Client: The target is oligoribonuclease from Actinomycetes: MSISSERIVWIDCEMTGLDVEDDALVEVGVLVTDADLNILGSGVEFVIKPGDESPAGALENMNDFVRSMHEASGLLPDIEHGVSMDYAQEQVLRYIKKYVPV

The starting nanobody is: QVQLVESGGGLVQAGGTLKLSCAASGSTRGIVQMAWYRQAPGKQRELVASILKFGATAYADSVKGRFTISKDNAENTLYLRMNSLKPEDTAVYYCKATKLGGYDSYDYWGQGTQVTVSS

In silico complex, binder last:
């Protein structure tokens, strides 16, 4: 009976839009918590600059609503200096593996 | 870089209701968890309730069923509705925000608001 040892992975993504085929991931945040929502470690968060793995024109074709939202949050200017998708993936998996055994 | 301002405290009789607010301002992108803590005279600060940006909530056993944490994302305001208040709920209530950046997390605290429950 080790139900109290459960780990929950929380993932939040920001994108250029909601179309999985035409839009790109531009920010990822990940938390691991226990059942009481205590955060394990410090979490991770990365702004991502879309590369060749992403649909062409994802940044340029962002609609005005989405663009205004990311500008207001402060995300939009940070994208040009974001990490690669591969780097973010590696760091997210490292964090999850550290706090979610097996 | 994140400022938290609590309000809504006061004096209330046992069995009464109060609603606390915590307005967040500044660089609020990256806040992943907000919480209410309280500290009674002579005691250590204790967690009352928390809410993740994803909407999941947790409560201390002593307040379950009586208190409700909620958040208005459009206004960046955290709430605590306190029902069926008891004298032992008397404390200064603090708002906390946890913000992520890269591999680090940062905690921000408000100044606190006094809640006094008379019998």
């Amino acid at each position: 009976m080790s139900i109290s040892s459960e780990r929950i992975v929380w993932i939040d993504c920001e994108m250029t839009g909601l179309d999985v085929e035409d839009d790109a991931l531009v920010e990822v945040g990940v938390l691991v918590t226990d059942a009481d929502l205590n955060i394990l470690g410090s979490g991770v968060e990365f702004v991502i600059k879309p590369g060749d793995e992403s649909p062409a024109g994802a940044l340029e074709n962002m609609n005005d609503f989405v663009r205004s939202m990311h500008e207001a949050s402060g995300l939009l200017p940070d994208i040009e200096h974001g990490v690669s998708m591969d780097y973010a993936q590696e760091q997210v998996l490292r964090y999850i593996k550290k706090y979610v055994p097996v | 870089q994140v400022q938290l301002v609590e309000s809504g405290g006061g004096l209330v009789q046992a069995g009464g209701t109060l609603k606390l607010s915590c307005a967040a301002s500044g660089s609020t992108r990256g806040i992943v968890q907000m919480a209410w803590y309280r500290q009674a005279p002579g005691k250590q600060r204790e967690l009352v309730a928390s809410i993740l940006k994803f909407g999941a909530t947790a409560y201390a056993d002593s307040v379950k069923g009586r208190f409700t944490i909620s958040k208005d994302n459009a206004e960046n305001t955290l709430y605590l509705r306190m029902n069926s208040l008891k004298p032992e709920d008397t404390a200064v209530y603090y708002c906390k925000a946890t913000k992520l950046g890269g591999y680090d997390s940062y905690d921000y605290w408000g100044q606190g608001t006094q809640v006094t429950v008379s019998s």

Consultant: Every structure and outcome here is a computational prediction, with nothing measured in a lab.

Client: Numbering each chain sequentially, what about R29K+L52G+S105G in the binder? R29 forms salt bridges with the target's E27, E45 and D78, L52 rests against its W10 and L37, and S105 meets its S42.

Consultant: This mutant ranks far worse. It has no reliable placement on the target, so contacts cannot tell us which change is responsible.

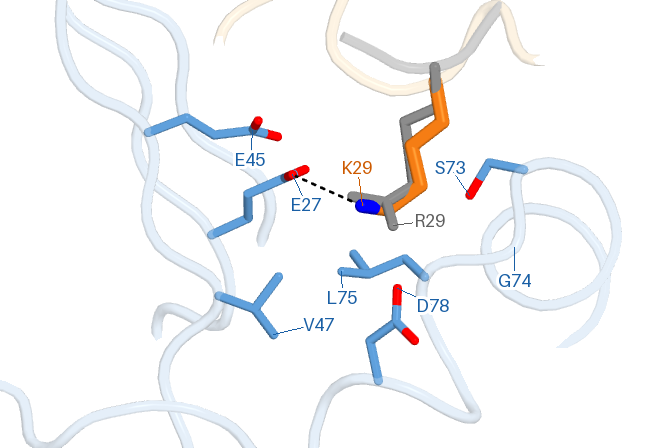
R29K is shown near target E27, E45 and D78, with the old side chain gray, the new one orange and target residues blue. Here and below, any dashes link polar atoms that lie close in one sampled model; the text goes by what most predictions agree on, which may be fewer bonds.

Client: And L52F+A56P+G102Y? L52 and A56 both lie against target W10 and L37, while G102 makes a backbone hydrogen bond with target E45.

Consultant: The predicted effect is strongly negative, again without a dependable complex. Added bulk or proline's rigid backbone might disturb the fit.

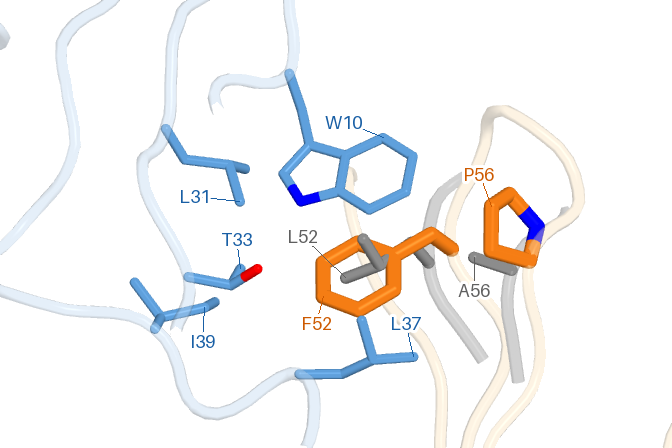
L52F and A56P appear beside target W10 and L37.

Client: What about R29K+G102R+Y103N? R29 holds the target's acidic cluster, G102 its E45 backbone, and Y103 touches its F46 and hydrogen-bonds to its S42, Y87 and Q91.

Consultant: It ranks worse. K29 keeps only the salt bridge to target D78, while R102 and N103 just graze target S42. Lysine probably cannot span several carboxylates as arginine's broad tip does, though the CDR3 losses may also matter.

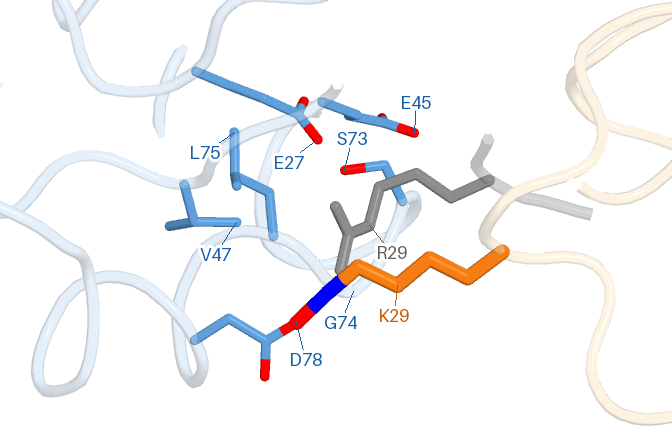
R29K is drawn with target E27, E45 and D78.

Client: How does L52F+F54L+Y103W fare? L52 contacts target W10 and L37, F54 covers target W10, I11 and D12, and Y103 sits by target F46 and Q91.

Consultant: It is predicted to bind much more weakly. The changes look chemically modest, but no trustworthy arrangement emerges to explain the drop.

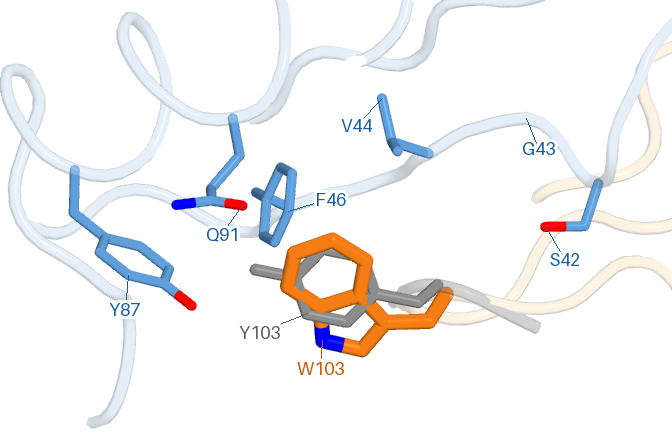
Y103W is shown with target F46, Y87 and Q91.

Client: And F54G+A58K+G101R? F54 lies on the target's W10 strand, A58 meets its D36 and L37, and G101 grazes its E45.

Consultant: This is expected to reduce affinity. The binding geometry is uncertain, so losing the aromatic ring is only one possible cause.

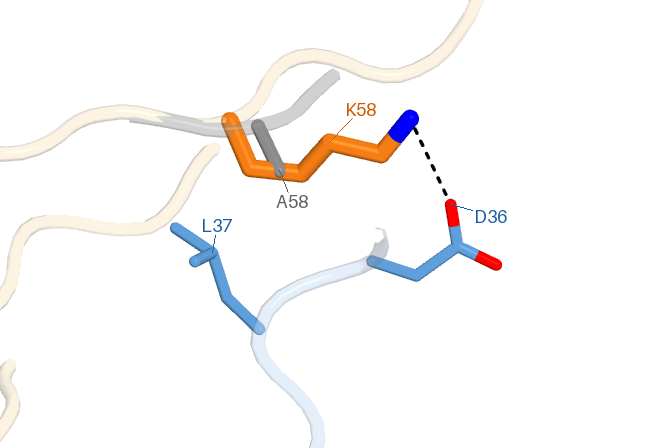
A58K appears beside target D36 and L37.

Client: What of S50L+L100P+Y103H? S50 brushes target D36 and L37, L100 contacts target L31, G43 and E45, and Y103 reaches target F46 and Q91.

Consultant: The mutant ranks worse. L50 gains packing on target L37 and P100 meets target G43 and V44, but H103 has no lasting contact, and G102 loses its backbone bond to target E45. Proline may reshape CDR3, although its effect is not isolated.

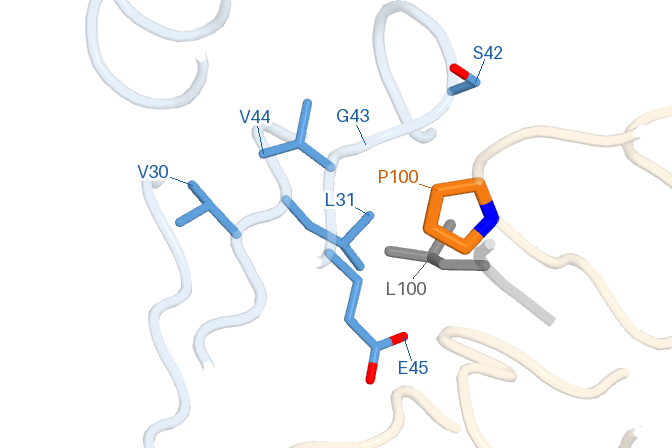
L100P is drawn with target L31, G43, V44 and E45.

Client: And D104L alone? D104 only skims target S42.

Consultant: Predicted binding is essentially unchanged, and the parent sequence is still the starting one. Leucine skims the same residue, suggesting that this side chain contributes little.

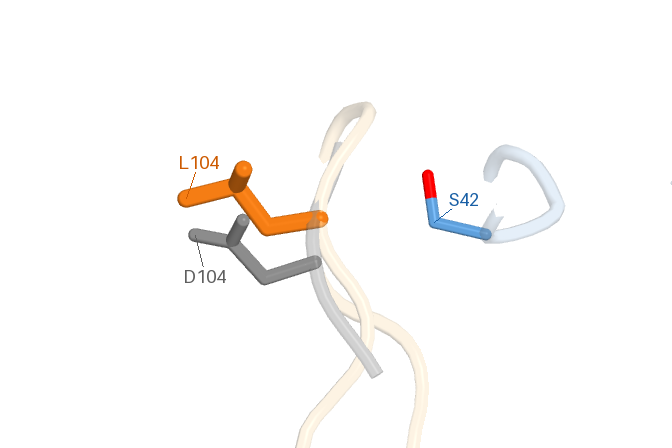
D104L is shown near target S42.

Client: What about L52I+A56D+L100G? L52 and A56 share target W10 and L37, and L100 lies across target L31, G43 and E45.

Consultant: It is predicted to impair binding. I52 trades target L37 for L31, D56 keeps its neighbors, and G100 hardly reaches the target. R29 also loses its bridge to target E45. Removing a hydrophobic side chain and placing a charge against a nonpolar patch could both be costly.

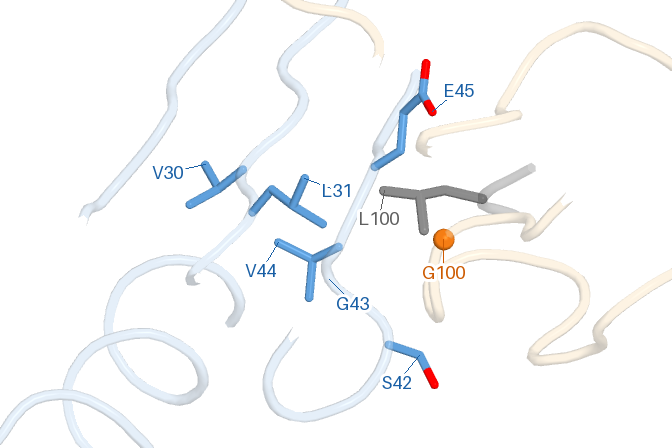
L100G appears with target L31, S42, G43 and E45.

Client: And Y103T? The tyrosine touches target F46 and hydrogen-bonds to target S42, Y87 and Q91.

Consultant: This mutant ranks better and becomes the parent sequence. T103 retains only the contact with target F46, so the contacts don't explain the gain. A compact side chain may suit the loop, and tyrosine's hydrogen bonds appear dispensable.

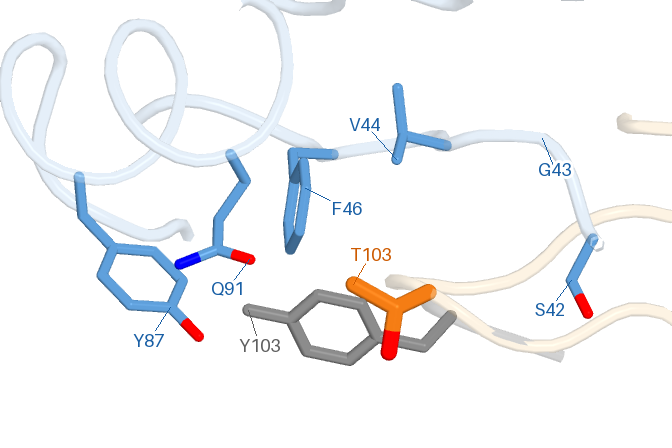
Y103T is drawn beside target F46, Y87 and Q91.

Client: How about S50K+L100V+G101K? S50 is at the edge of target D36 and L37, L100 meets target L31, G43 and E45, and G101 brushes that E45.

Consultant: It is expected to enhance affinity, and all three changes enter the parent sequence. K50 hydrogen-bonds to target N38 and the backbone of D36 and L37, while binder Q33 loses its own bond to L37. V100 lies along target G43, V44 and E45, and K101 stays peripheral. Lysine's reach toward the loop's oxygen atoms is a plausible reason, but no change is tested alone.

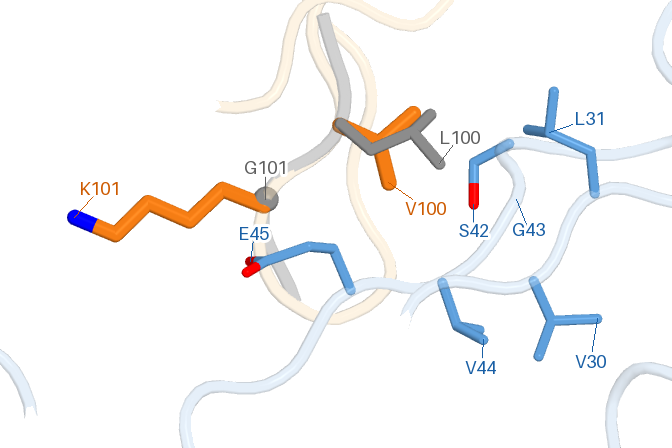
L100V and G101K are shown with target G43, V44 and E45.

Client: And K50I+L52W+K101R? K50 bonds to the target's D36 to N38 loop, L52 contacts its W10 and L37, and K101 grazes its E45.

Consultant: This ranks far worse. I50 loses steady contact, W52 sits on target L37 and I39 without W10, and R101 remains marginal. Isoleucine cannot replace lysine's side-chain hydrogen bonds, and tryptophan may be too large for leucine's place.

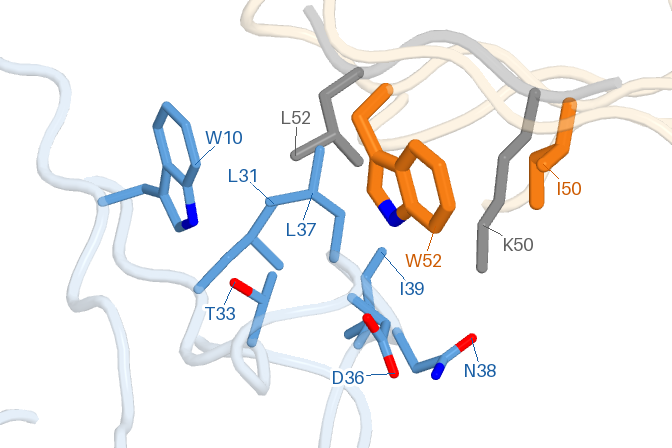
L52W and K50I appear with target W10, D36, L37, N38 and I39.

Client: What about R29L+A56L+K101Y? R29 bridges target E27, E45 and D78, A56 touches target W10 and L37, and K101 brushes target E45.

Consultant: Much weaker binding is predicted. L29 keeps only a contact with target L75. L56 and Y101 have the same partners as before, but L52 loses target W10. The missing salt bridges are a likely cause, perhaps with crowding from L56.

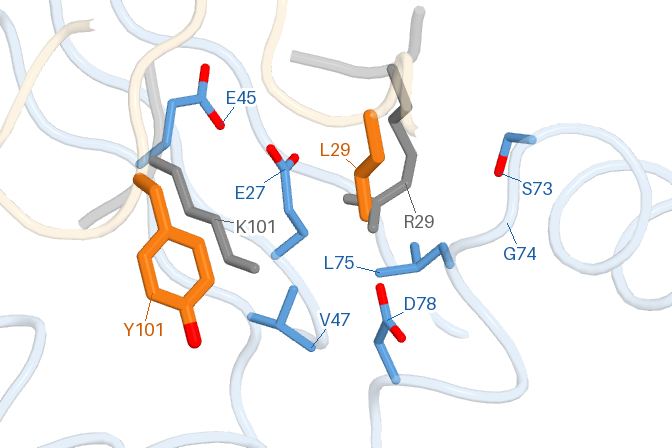
R29L and K101Y are drawn near target E27, E45, L75 and D78.

Client: And T28I+F54W+T98I? Neither threonine has a stable contact, while F54 now covers target W10, I11, D12 and L31.

Consultant: The predicted effect is positive, making this the parent sequence. W54 keeps that packing and adds a hydrogen bond to the backbone of target I11, presumably through the ring NH that phenylalanine lacks. I98 reaches target I39, whereas I28 stays out of contact. Either new interaction could contribute.

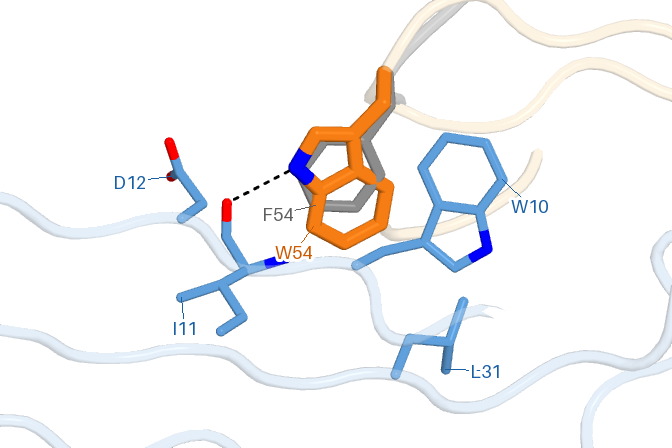
F54W is shown against target W10, I11, D12 and L31.

Client: How does R29S+K50I+W54E fare? These residues engage the target's acidic cluster, its D36 to N38 loop and its W10 strand, respectively.

Consultant: It is expected to reduce affinity sharply. S29 has only a backbone bond to target S73, I50 only touches target L37, and E54 only target W10. Weakening three anchoring sites together probably accounts for it.

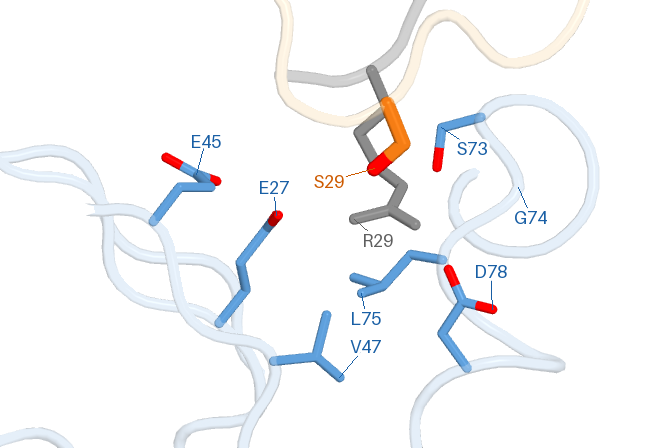
R29S appears with target E27, E45, S73 and D78.

Client: And Q33T+G102N+T103I? Q33 touches target I39, G102 pairs with the backbone of target E45, and T103 contacts target S42 and F46.

Consultant: It ranks about the same, so the parent sequence stays. N102 preserves the backbone bond and joins I103 against target F46, while the bond to target S42 goes and T33 makes only faint contact. Small gains and losses may cancel.

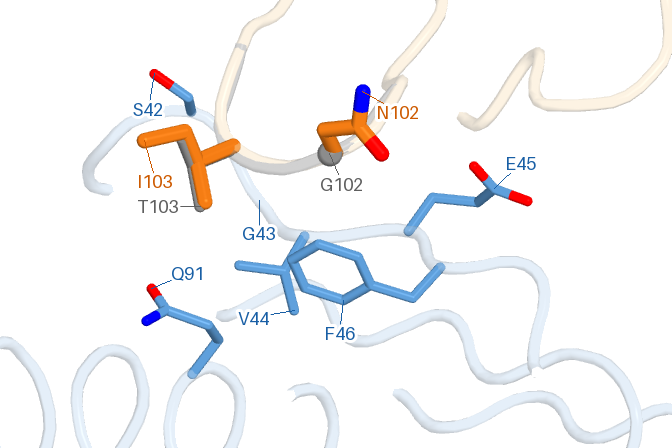
T103I and G102N are drawn with target S42, E45 and F46.

Client: What of W54F+V100L+T103P? W54 covers the target's W10 strand and L31, V100 follows its G43 to E45, and T103 meets its S42 and F46.

Consultant: This is predicted to impair binding greatly. F54 lacks the bond to target I11 and the contact with target L31, while L100 and P103 keep their partners. Those losses may not explain so large a drop, and proline could also strain CDR3.

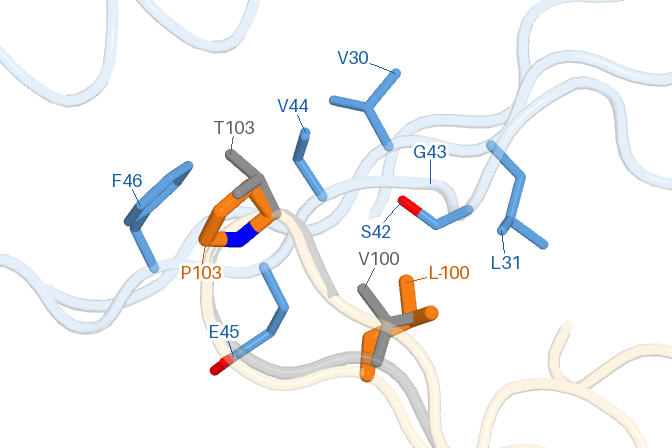
V100L and T103P are shown along target S42 through F46.

Client: And R29S+V32A+I98M? R29 pairs with the target's acidic cluster, V32 touches its L31, and I98 its I39.

Consultant: The mutant ranks worse. A32 and M98 retain those contacts, but S29 merely brushes target E27, which points to the lost salt bridges as the likely cause.

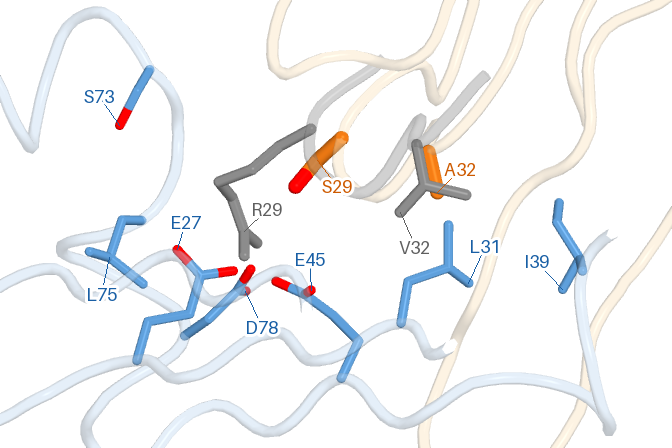
R29S and V32A appear near target E27, L31, E45 and D78.

Client: What about R29S+K101E+D104P? R29 makes those same salt bridges, while K101 and D104 graze target E45 and S42, respectively.

Consultant: The predicted effect is negative. E101 and P104 remain peripheral, and S29 again forms no salt bridges. That loss probably matters, and E101 might also repel target E45.

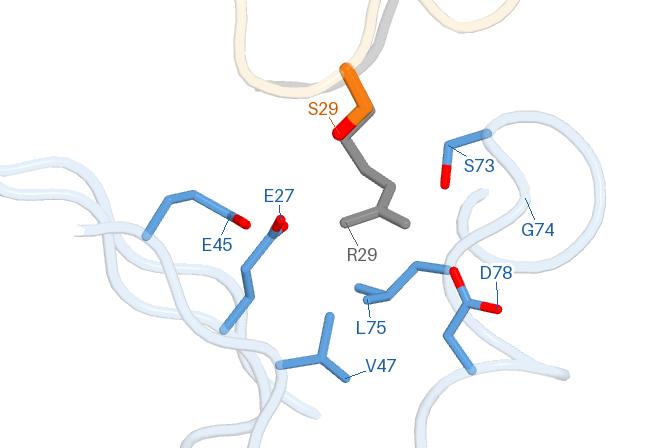
R29S is drawn with target E27, E45 and D78.

Client: Which design ranks best overall?

Consultant: The one carrying T28I+S50K+F54W+T98I+L100V+G101K+Y103T ranks far better than the start and has a confidently predicted interface: QVQLVESGGGLVQAGGTLKLSCAASGSIRGIVQMAWYRQAPGKQRELVAKILKWGATAYADSVKGRFTISKDNAENTLYLRMNSLKPEDTAVYYCKAIKVKGTDSYDYWGQGTQVTVSS

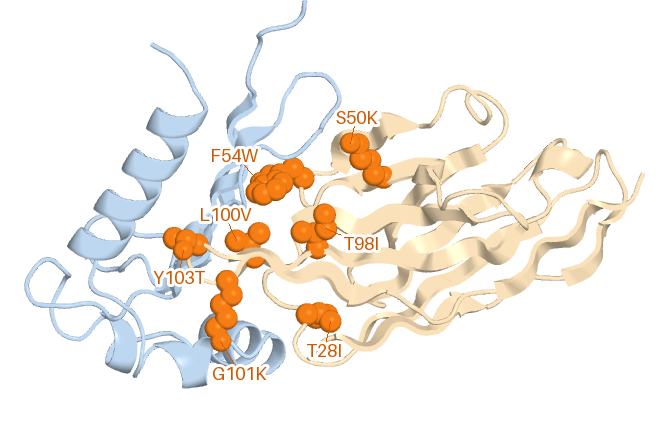
The whole final complex shows the target in pale blue and the binder in pale orange, with side chains that differ from the start as orange spheres.

Client: So what does this target want from a binder?

Consultant: The predictions favor arginine at binder position 29, spanning target E27, E45 and D78. Every mutant replacing it ranks worse, although each carries other changes too. In CDR2, they favor lysine at 50 to donate hydrogen bonds to the target's D36 to N38 loop, leucine at 52 and a small alanine at 56 against target W10 and L37, and tryptophan at 54 for packing plus a backbone bond. Binder K53 pairs with target D12 but is never varied.

In CDR3, they favor compact, branched side chains: I98 on target I39, V100 along target G43 to E45, and T103 on target F46, with the backbone at 102 bonded to target E45. Binder positions 28, 101 and 104 make little contact.

The predictions argue against removing the positive charge at 29 or 50, shrinking 54, replacing L52, or putting glycine or proline at 100. Since those changes come in combinations, each warning is an inference.